# An antibody Fv against a bacterial S4 domain protein

The starting design was an antibody Fv with these chains: VH: QVQLVQSGAEVKKPGASVKVSCKASGYTSTSPALNWVRQAPGQGLEWMGWIRTGNGRTNYAQKVQGRVTMTADTSTSTAYMDLRSLRSDDTAVYYCARESLIDDNIVLYVWGQGTTVTVSS VL: DIVMTQTPLSLSVTPGQPASISCKSSQSIEEDDDEDWLYWYLQKPGQPPQLLIYKQSGKASGVPDRFSGSGSGTDFTLKISRVEAEDVGIYYCMQAVEIPYTFGQGTKVEIK

Its target was a bacterial S4 domain protein: MEKLAVQIETEYITLTNLLKYAGVVMSGGQAHELIEAGFVSLNGQTVLEKRKKIRAGDEVTVKGMAAITVSNEN

Here is the predicted structure of the unmutated complex.
Amino acid sequence: MEKLAVQIETEYITLTNLLKYAGVVMSGGQAHELIEAGFVSLNGQTVLEKRKKIRAGDEVTVKGMAAITVSNEN
Amino acid sequence: QVQLVQSGAEVKKPGASVKVSCKASGYTSTSPALNWVRQAPGQGLEWMGWIRTGNGRTNYAQKVQGRVTMTADTSTSTAYMDLRSLRSDDTAVYYCARESLIDDNIVLYVWGQGTTVTVSS
Amino acid sequence: DIVMTQTPLSLSVTPGQPASISCKSSQSIEEDDDEDWLYWYLQKPGQPPQLLIYKQSGKASGVPDRFSGSGSGTDFTLKISRVEAEDVGIYYCMQAVEIPYTFGQGTKVEIK
Repeated sequence: MEKLAVQIETEYITLTNLLKYAGVVMSGGQAHELIEAGFVSLNGQTVLEKRKKIRAGDEVTVKGMAAITVSNEN
Repeated sequence: QVQLVQSGAEVKKPGASVKVSCKASGYTSTSPALNWVRQAPGQGLEWMGWIRTGNGRTNYAQKVQGRVTMTADTSTSTAYMDLRSLRSDDTAVYYCARESLIDDNIVLYVWGQGTTVTVSS
Repeated sequence: DIVMTQTPLSLSVTPGQPASISCKSSQSIEEDDDEDWLYWYLQKPGQPPQLLIYKQSGKASGVPDRFSGSGSGTDFTLKISRVEAEDVGIYYCMQAVEIPYTFGQGTKVEIK
């Protein structure tokens, strides 16, 4: 399982876009499949919302693939 | 603002290699993909691949798979595209383009000025 | 690979008149009911491409109100309500739903 650090310049990024932006998936459709299957958690809690807002300080885990730490550069 | 400044024009013979640099200045995130896109004279835009500068992972377009290597040096904020076994149809302007967020959407917003590579005998 | 087909490939427009450019994809680029990963770029002579429209209808910063994007699924349109001299160049649509990212052939817009 890969540990990834993602820095965002905005208030938030949606979960689908985060998975694509971090390079965990190659398409939004792939992100949607993982989220719908319950493989994605936010701060230890399973998330099924494709457009869940993710902010600096959040950790997103994709089961068997990655753990993403989100921070804000500014 | 982030700016991408590319290395200068290159003239090469068939069979040679070329390495184009793309230096980022200003504020940059460690996670964005840096894309390489080329444009043959009088032709449209062709995506060549990308590198994720944070972990060095790459994906290449099938047309250039096996002939291209994309790398990044985080200490100098510089990315490189190395294209080998050059052919005349590799003559093009090569652009680097950085992914950014606009209203939480991923966009190719910042583009380098382009590097002209001419392959001729 | 997803093929993006633009029509027309060339447009000659009287200043102040509208222009419309069509972009069709070989398969749906919609991810969810309202998320189309379609982008429009303008490449002015001697310049790199510049972003005009993201996610089929969002306008990039500084893009004039006369530009608008619309469409869904496989059929997309860029409209310029009143073409100005500064709008001359080649317009490209691009899909980013999956790699390889692919562009339309380009539509050259000229003032007649």

All structures and binding effects here were computed rather than measured, and may be mistaken. Numbering runs sequentially along each chain. Binder residues carry VH or VL, and unprefixed residues are the target's.

The Fv sat over the helix bearing Asn17, Lys20 and Tyr21. VH Leu101, VH Ile106 and VL Trp37 lay against it, while VH Arg52 hydrogen-bonded to its backbone. Nearby, acidic VL residues paired with Lys50 and Arg51.

## VH S31T, R52S and N105D

VH Ser31 touched Val6, VH Arg52 bonded to the Lys20 and Tyr21 backbone, and VH Asn105 had no steady partner. In predicted binding, the advantage went to the starting design, which remained the working design. VH Ser52 only grazed Ala22 and Gly23, and VH Thr31 lost Val6. Serine was probably too short to replace arginine, though its effect was not isolated.

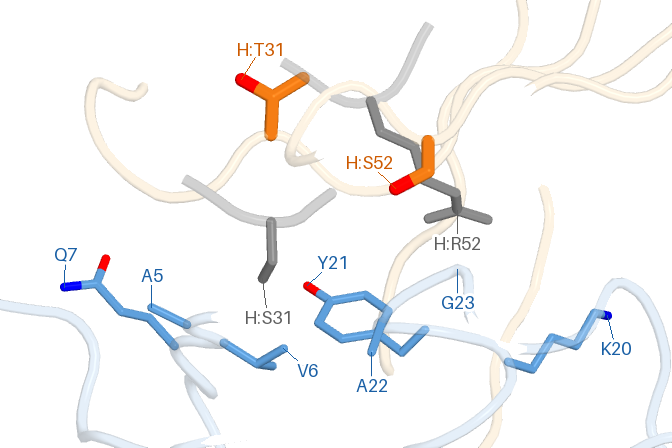
VH R52S and S31T near Val6, Lys20 and Tyr21, with old side chains gray, new ones orange and target residues blue. In every panel, a dashed line is a polar contact in that particular model; the description keeps to bonds found in a majority of the models.

## VH I106M

VH Ile106 rested against Lys20 and Tyr21. Methionine here yielded a far looser predicted binder. It kept only Tyr21, and VH Arg52 lost its bond to Lys20. Branched isoleucine may fit this helix better than a flexible chain does.

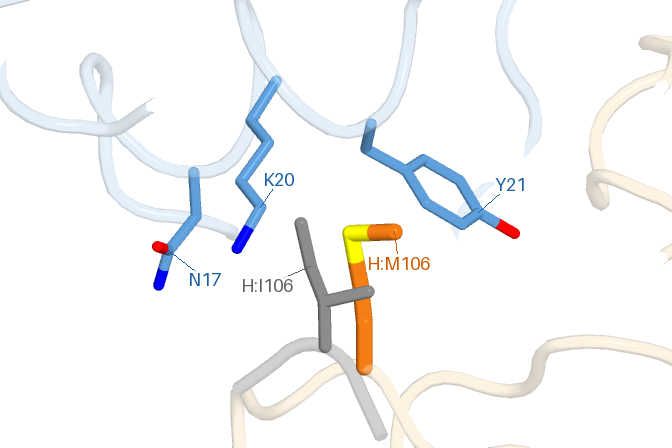
VH I106M beside Lys20 and Tyr21.

## VH T28Y with VL W37H and I99V

VH Thr28 had no steady contact, VL Trp37 covered Asn17 and Lys20, and VL Ile99 brushed Met26. With these mutations, modelled binding worsened. VL His37 hydrogen-bonded to Lys20, VL Val99 met Met26, and VH Tyr28 stayed unengaged. The gains perhaps could not replace tryptophan's broad surface.

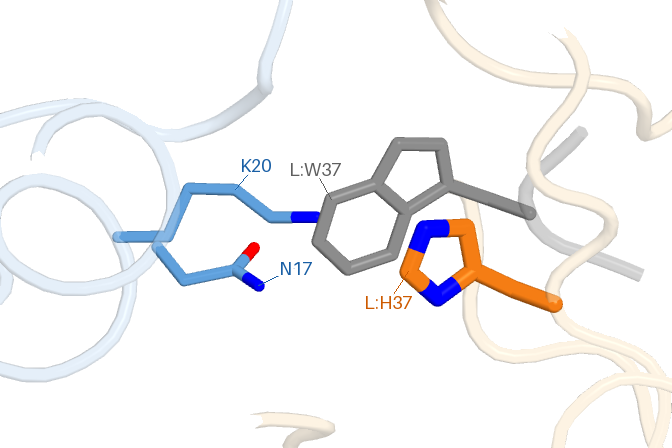
VL W37H beside Asn17 and Lys20.

## VH Y27R

VH Tyr27 leaned on Asn74. When arginine was introduced, predicted binding was essentially unchanged. It touched Glu73 and Asn74 and bonded to the Glu73 backbone, but such contacts at a possibly mobile chain end may add little. The mutation was not kept.

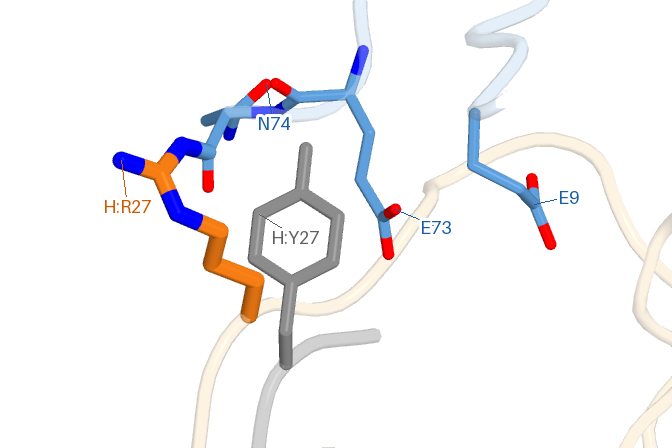
VH Y27R near Glu73 and Asn74.

## VH R52K

VH Arg52 held the Lys20 and Tyr21 backbone and touched Gly23. Computed binding by this candidate trailed that of the working design. Lysine bonded only to Tyr21 and lay against Ala22. Since charge was conserved, arginine's forked hydrogen-bonding group probably mattered.

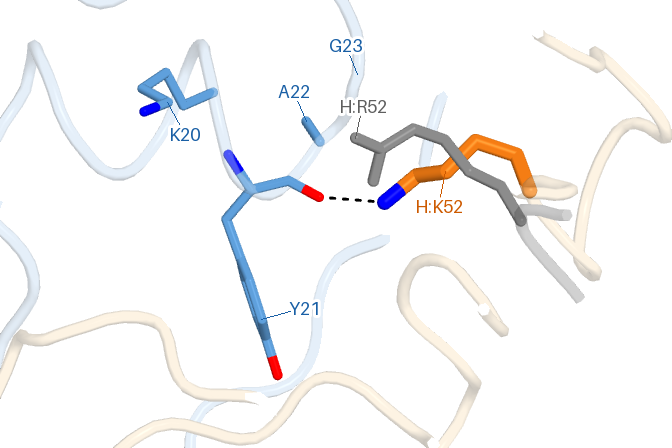
VH R52K beside Lys20 through Gly23.

## VH P32H and R52I with VL W37D

VH Pro32 touched Tyr21, VH Arg52 held the helix backbone, and VL Trp37 covered Asn17 and Lys20. The prediction favored the working design by a wide margin. The candidate could not be placed reliably, so its contacts offered no explanation. Removing both arginine and tryptophan plausibly undermined the grip on the helix.

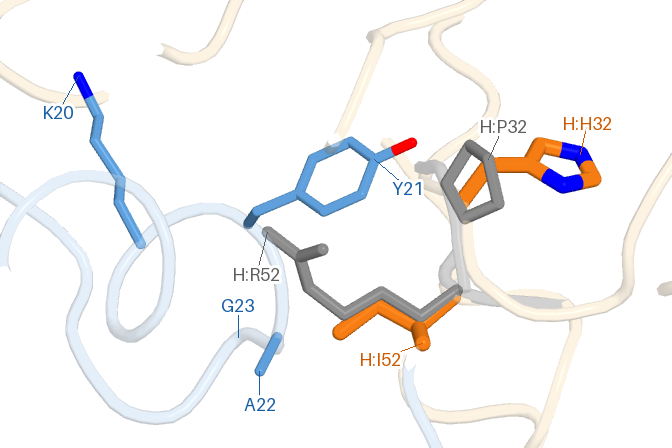
VH R52I and P32H laid onto the earlier design's pose, near Lys20 and Tyr21.

## VH T30H

VH Thr30 skimmed Ala5 and Gln7. Histidine yielded a binder predicted to be about equivalent, and was not retained. It settled against Gln7, and VL Asp33 paired with Arg51, showing that added contacts need not bring a benefit.

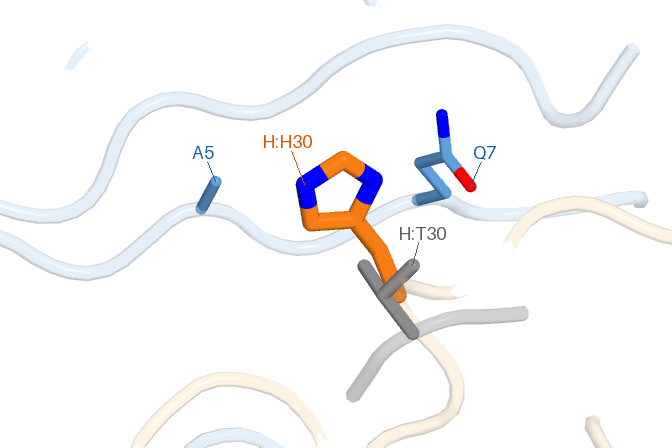
VH T30H near Ala5 and Gln7.

## VL D32G

VL Asp32 hydrogen-bonded to the target's His32 and formed a salt bridge with Lys50. With glycine, modelled binding held, and the working design stayed as it was. Only a faint touch on the target's His32 remained. Those polar interactions may have barely repaid the cost of shedding water.

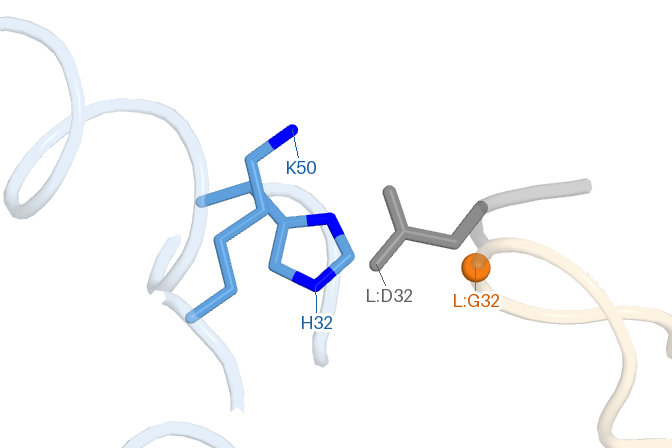
VL D32G beside target His32 and Lys50.

## VH D104T

VH Asp104 lay against Tyr12 and bonded through its backbone to Asn17. Introducing threonine greatly weakened predicted binding. No dependable placement emerged, leaving the cause uncertain. Aspartate's charge or its influence on loop shape may have been needed.

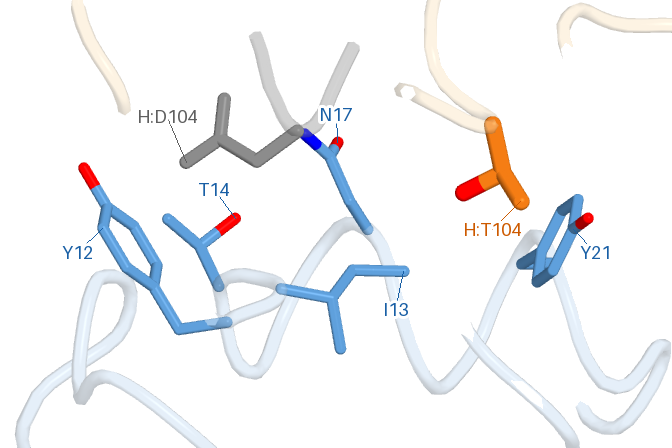
VH D104T laid onto the earlier design's pose, near Tyr12 and Asn17.

## VH R52H, N59Q and R98Y

VH Arg52 held the helix backbone, while VH Asn59 grazed Met26 and VH Arg98 grazed Glu9. This candidate's expected binding fell behind the working design's. VH His52 bonded to the Tyr21 and Ala22 backbone, VH Gln59 met Met26, and VH Tyr98 found no steady partner. Losing positive charge, or the bond from VH Asn55 to Glu2, may have contributed.

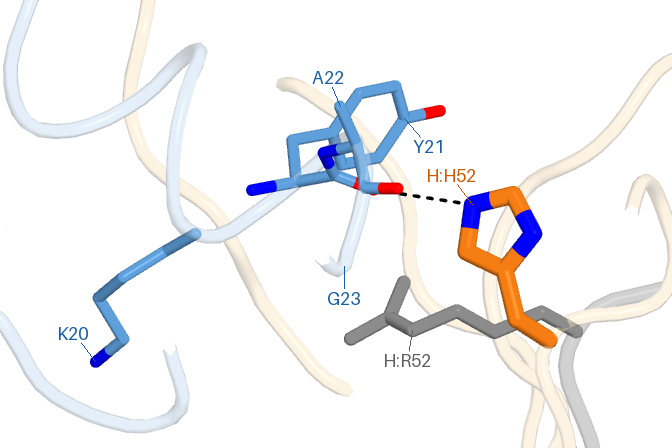
VH R52H beside Tyr21 and Ala22.

## VH L101V

VH Leu101 sat among Ile8, Ile13 and Tyr21. The predicted advantage went to the candidate, which became the working design. Valine retained Ile13 and Tyr21, while VL Glu31 gained a salt bridge to Lys20 and VL Ala96 lost its bond there. A smaller hydrophobic group may have seated the loop more comfortably, though the contacts alone did not show this.

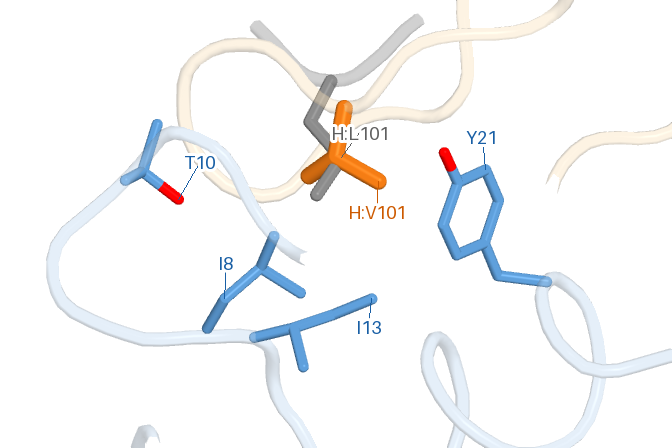
VH L101V among Ile8, Ile13 and Tyr21.

## VL I29L, V97F and I99L

VL Ile29 had no steady partner, VL Val97 brushed Lys20, and VL Ile99 now rested on Met26. Together the mutations yielded a looser predicted binder. Contacts at these positions were unchanged, and although VL Asp32 no longer lay against the target's His32, the decline had no clear explanation.

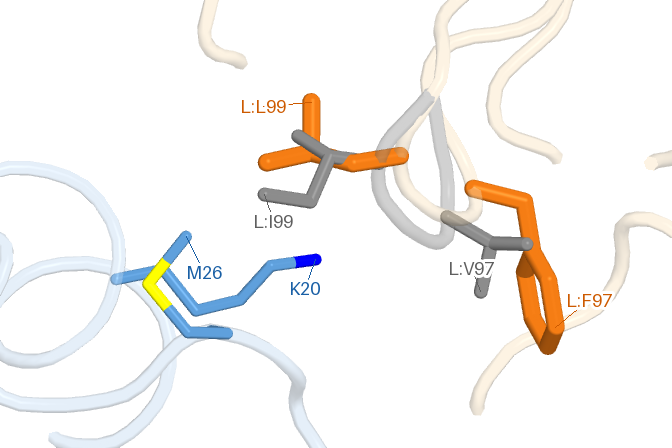
VL V97F and I99L near Lys20 and Met26.

## VH G54S and E99L with VL E98T

VH Glu99 grazed Tyr21, whereas VH Gly54 and VL Glu98 made no lasting contact. Modelled binding worsened sharply. VH Leu99 met Tyr21 and VL Thr98 met Ser27, but VH Asp104 lost a bond to Thr14 and VL Glu31 its salt bridge to Lys20. Removing the glutamates may have disturbed neighboring loops.

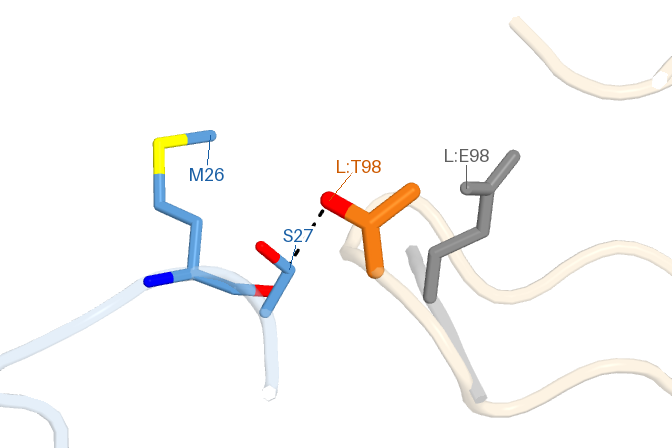
VL E98T near Met26 and Ser27.

## VH S31G and P32H with VL V97F

VH Ser31 and VH Pro32 now only skimmed Tyr21, as VL Val97 did Lys20. When these mutations were introduced, predicted binding improved, and all were carried forward. VH Gly31 bonded backbone to backbone with Gln7. VH His32 lay against Gln7 and hydrogen-bonded to Tyr21 and Glu73, while the VL Phe97 backbone bonded to Lys20.

Adding glycine and removing proline probably freed the VH loop to approach the target's strand. No mutation earned sole credit, however, and both VH P32H and VL V97F had appeared in losing combinations.

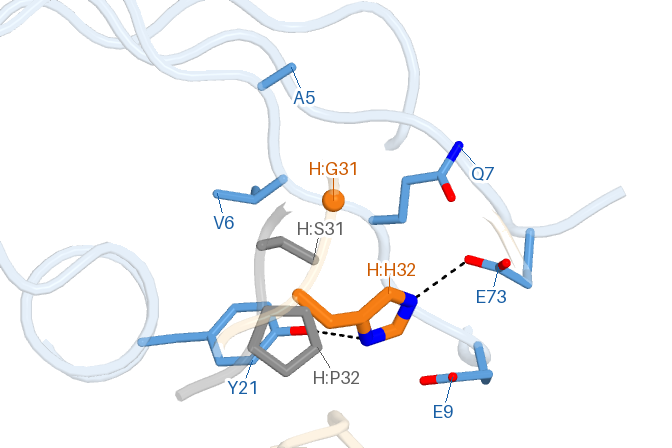
VH P32H and S31G near Gln7, Tyr21 and Glu73.

## VH R52K and I102V with VL D32E

VH Arg52 now bonded to the Tyr21 and Ala22 backbone, VH Ile102 brushed Thr10, and VL Asp32 paired with Lys50. Computed binding by this candidate trailed far behind the working design's. VH Lys52 kept only the Tyr21 bond, and VH Thr28 lost contacts with Gln7 and Glu73. The other mutated positions kept their partners, making lysine the likeliest cause, consistent with its effect alone.

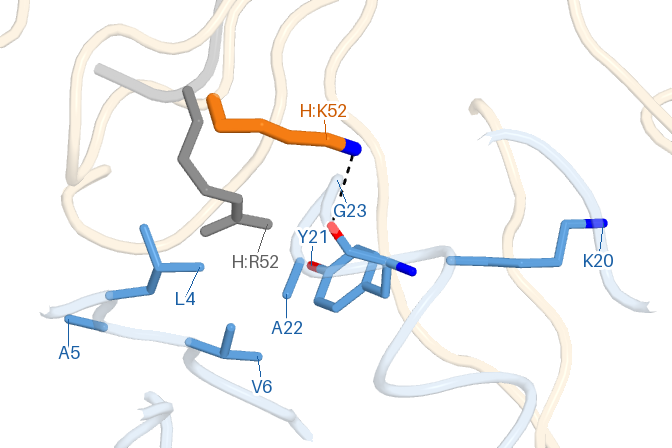
VH R52K beside Tyr21 and Ala22.

## The final design and the target's preferences

The best design combined VH S31G, P32H and L101V with VL V97F, and was predicted to bind far better than the start, with a confidently modelled interface.

Its sequence was: VH: QVQLVQSGAEVKKPGASVKVSCKASGYTSTGHALNWVRQAPGQGLEWMGWIRTGNGRTNYAQKVQGRVTMTADTSTSTAYMDLRSLRSDDTAVYYCARESVIDDNIVLYVWGQGTTVTVSS VL: DIVMTQTPLSLSVTPGQPASISCKSSQSIEEDDDEDWLYWYLQKPGQPPQLLIYKQSGKASGVPDRFSGSGSGTDFTLKISRVEAEDVGIYYCMQAFEIPYTFGQGTKVEIK

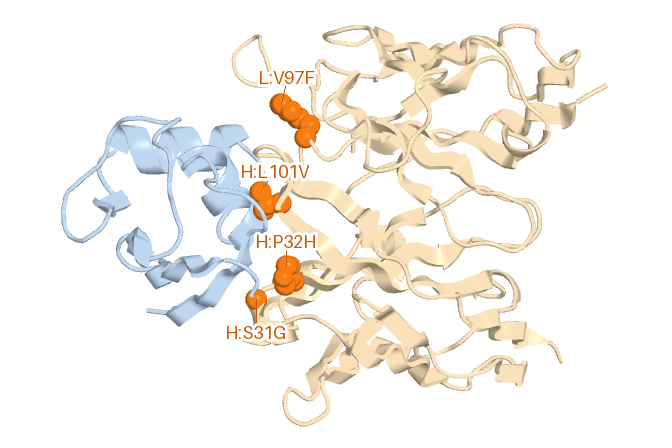
The final complex, with the target pale blue, the binder pale orange and side chains that differ from the start as orange spheres.

The predictions favored a grip centered on the target's Asn17 to Ala22 helix. This meant arginine at VH 52 for backbone hydrogen bonds, branched isoleucine at VH 106, compact valine at VH 101 and probably tryptophan at VL 37. They also favored aspartate at VH 104, which in the final design engaged Thr14, Asn17 and Arg51. VH Gly31 and VH Hi​s32, introduced together with VL Phe97, extended the interface along Gln7.

VH 27, VH 30 and VL 32 tolerated the substitutions tried. The predictions argued against replacing VH Arg52, even with lysine, against methionine at VH 106 or threonine at VH 104, and against giving up central contacts for new ones at the rim.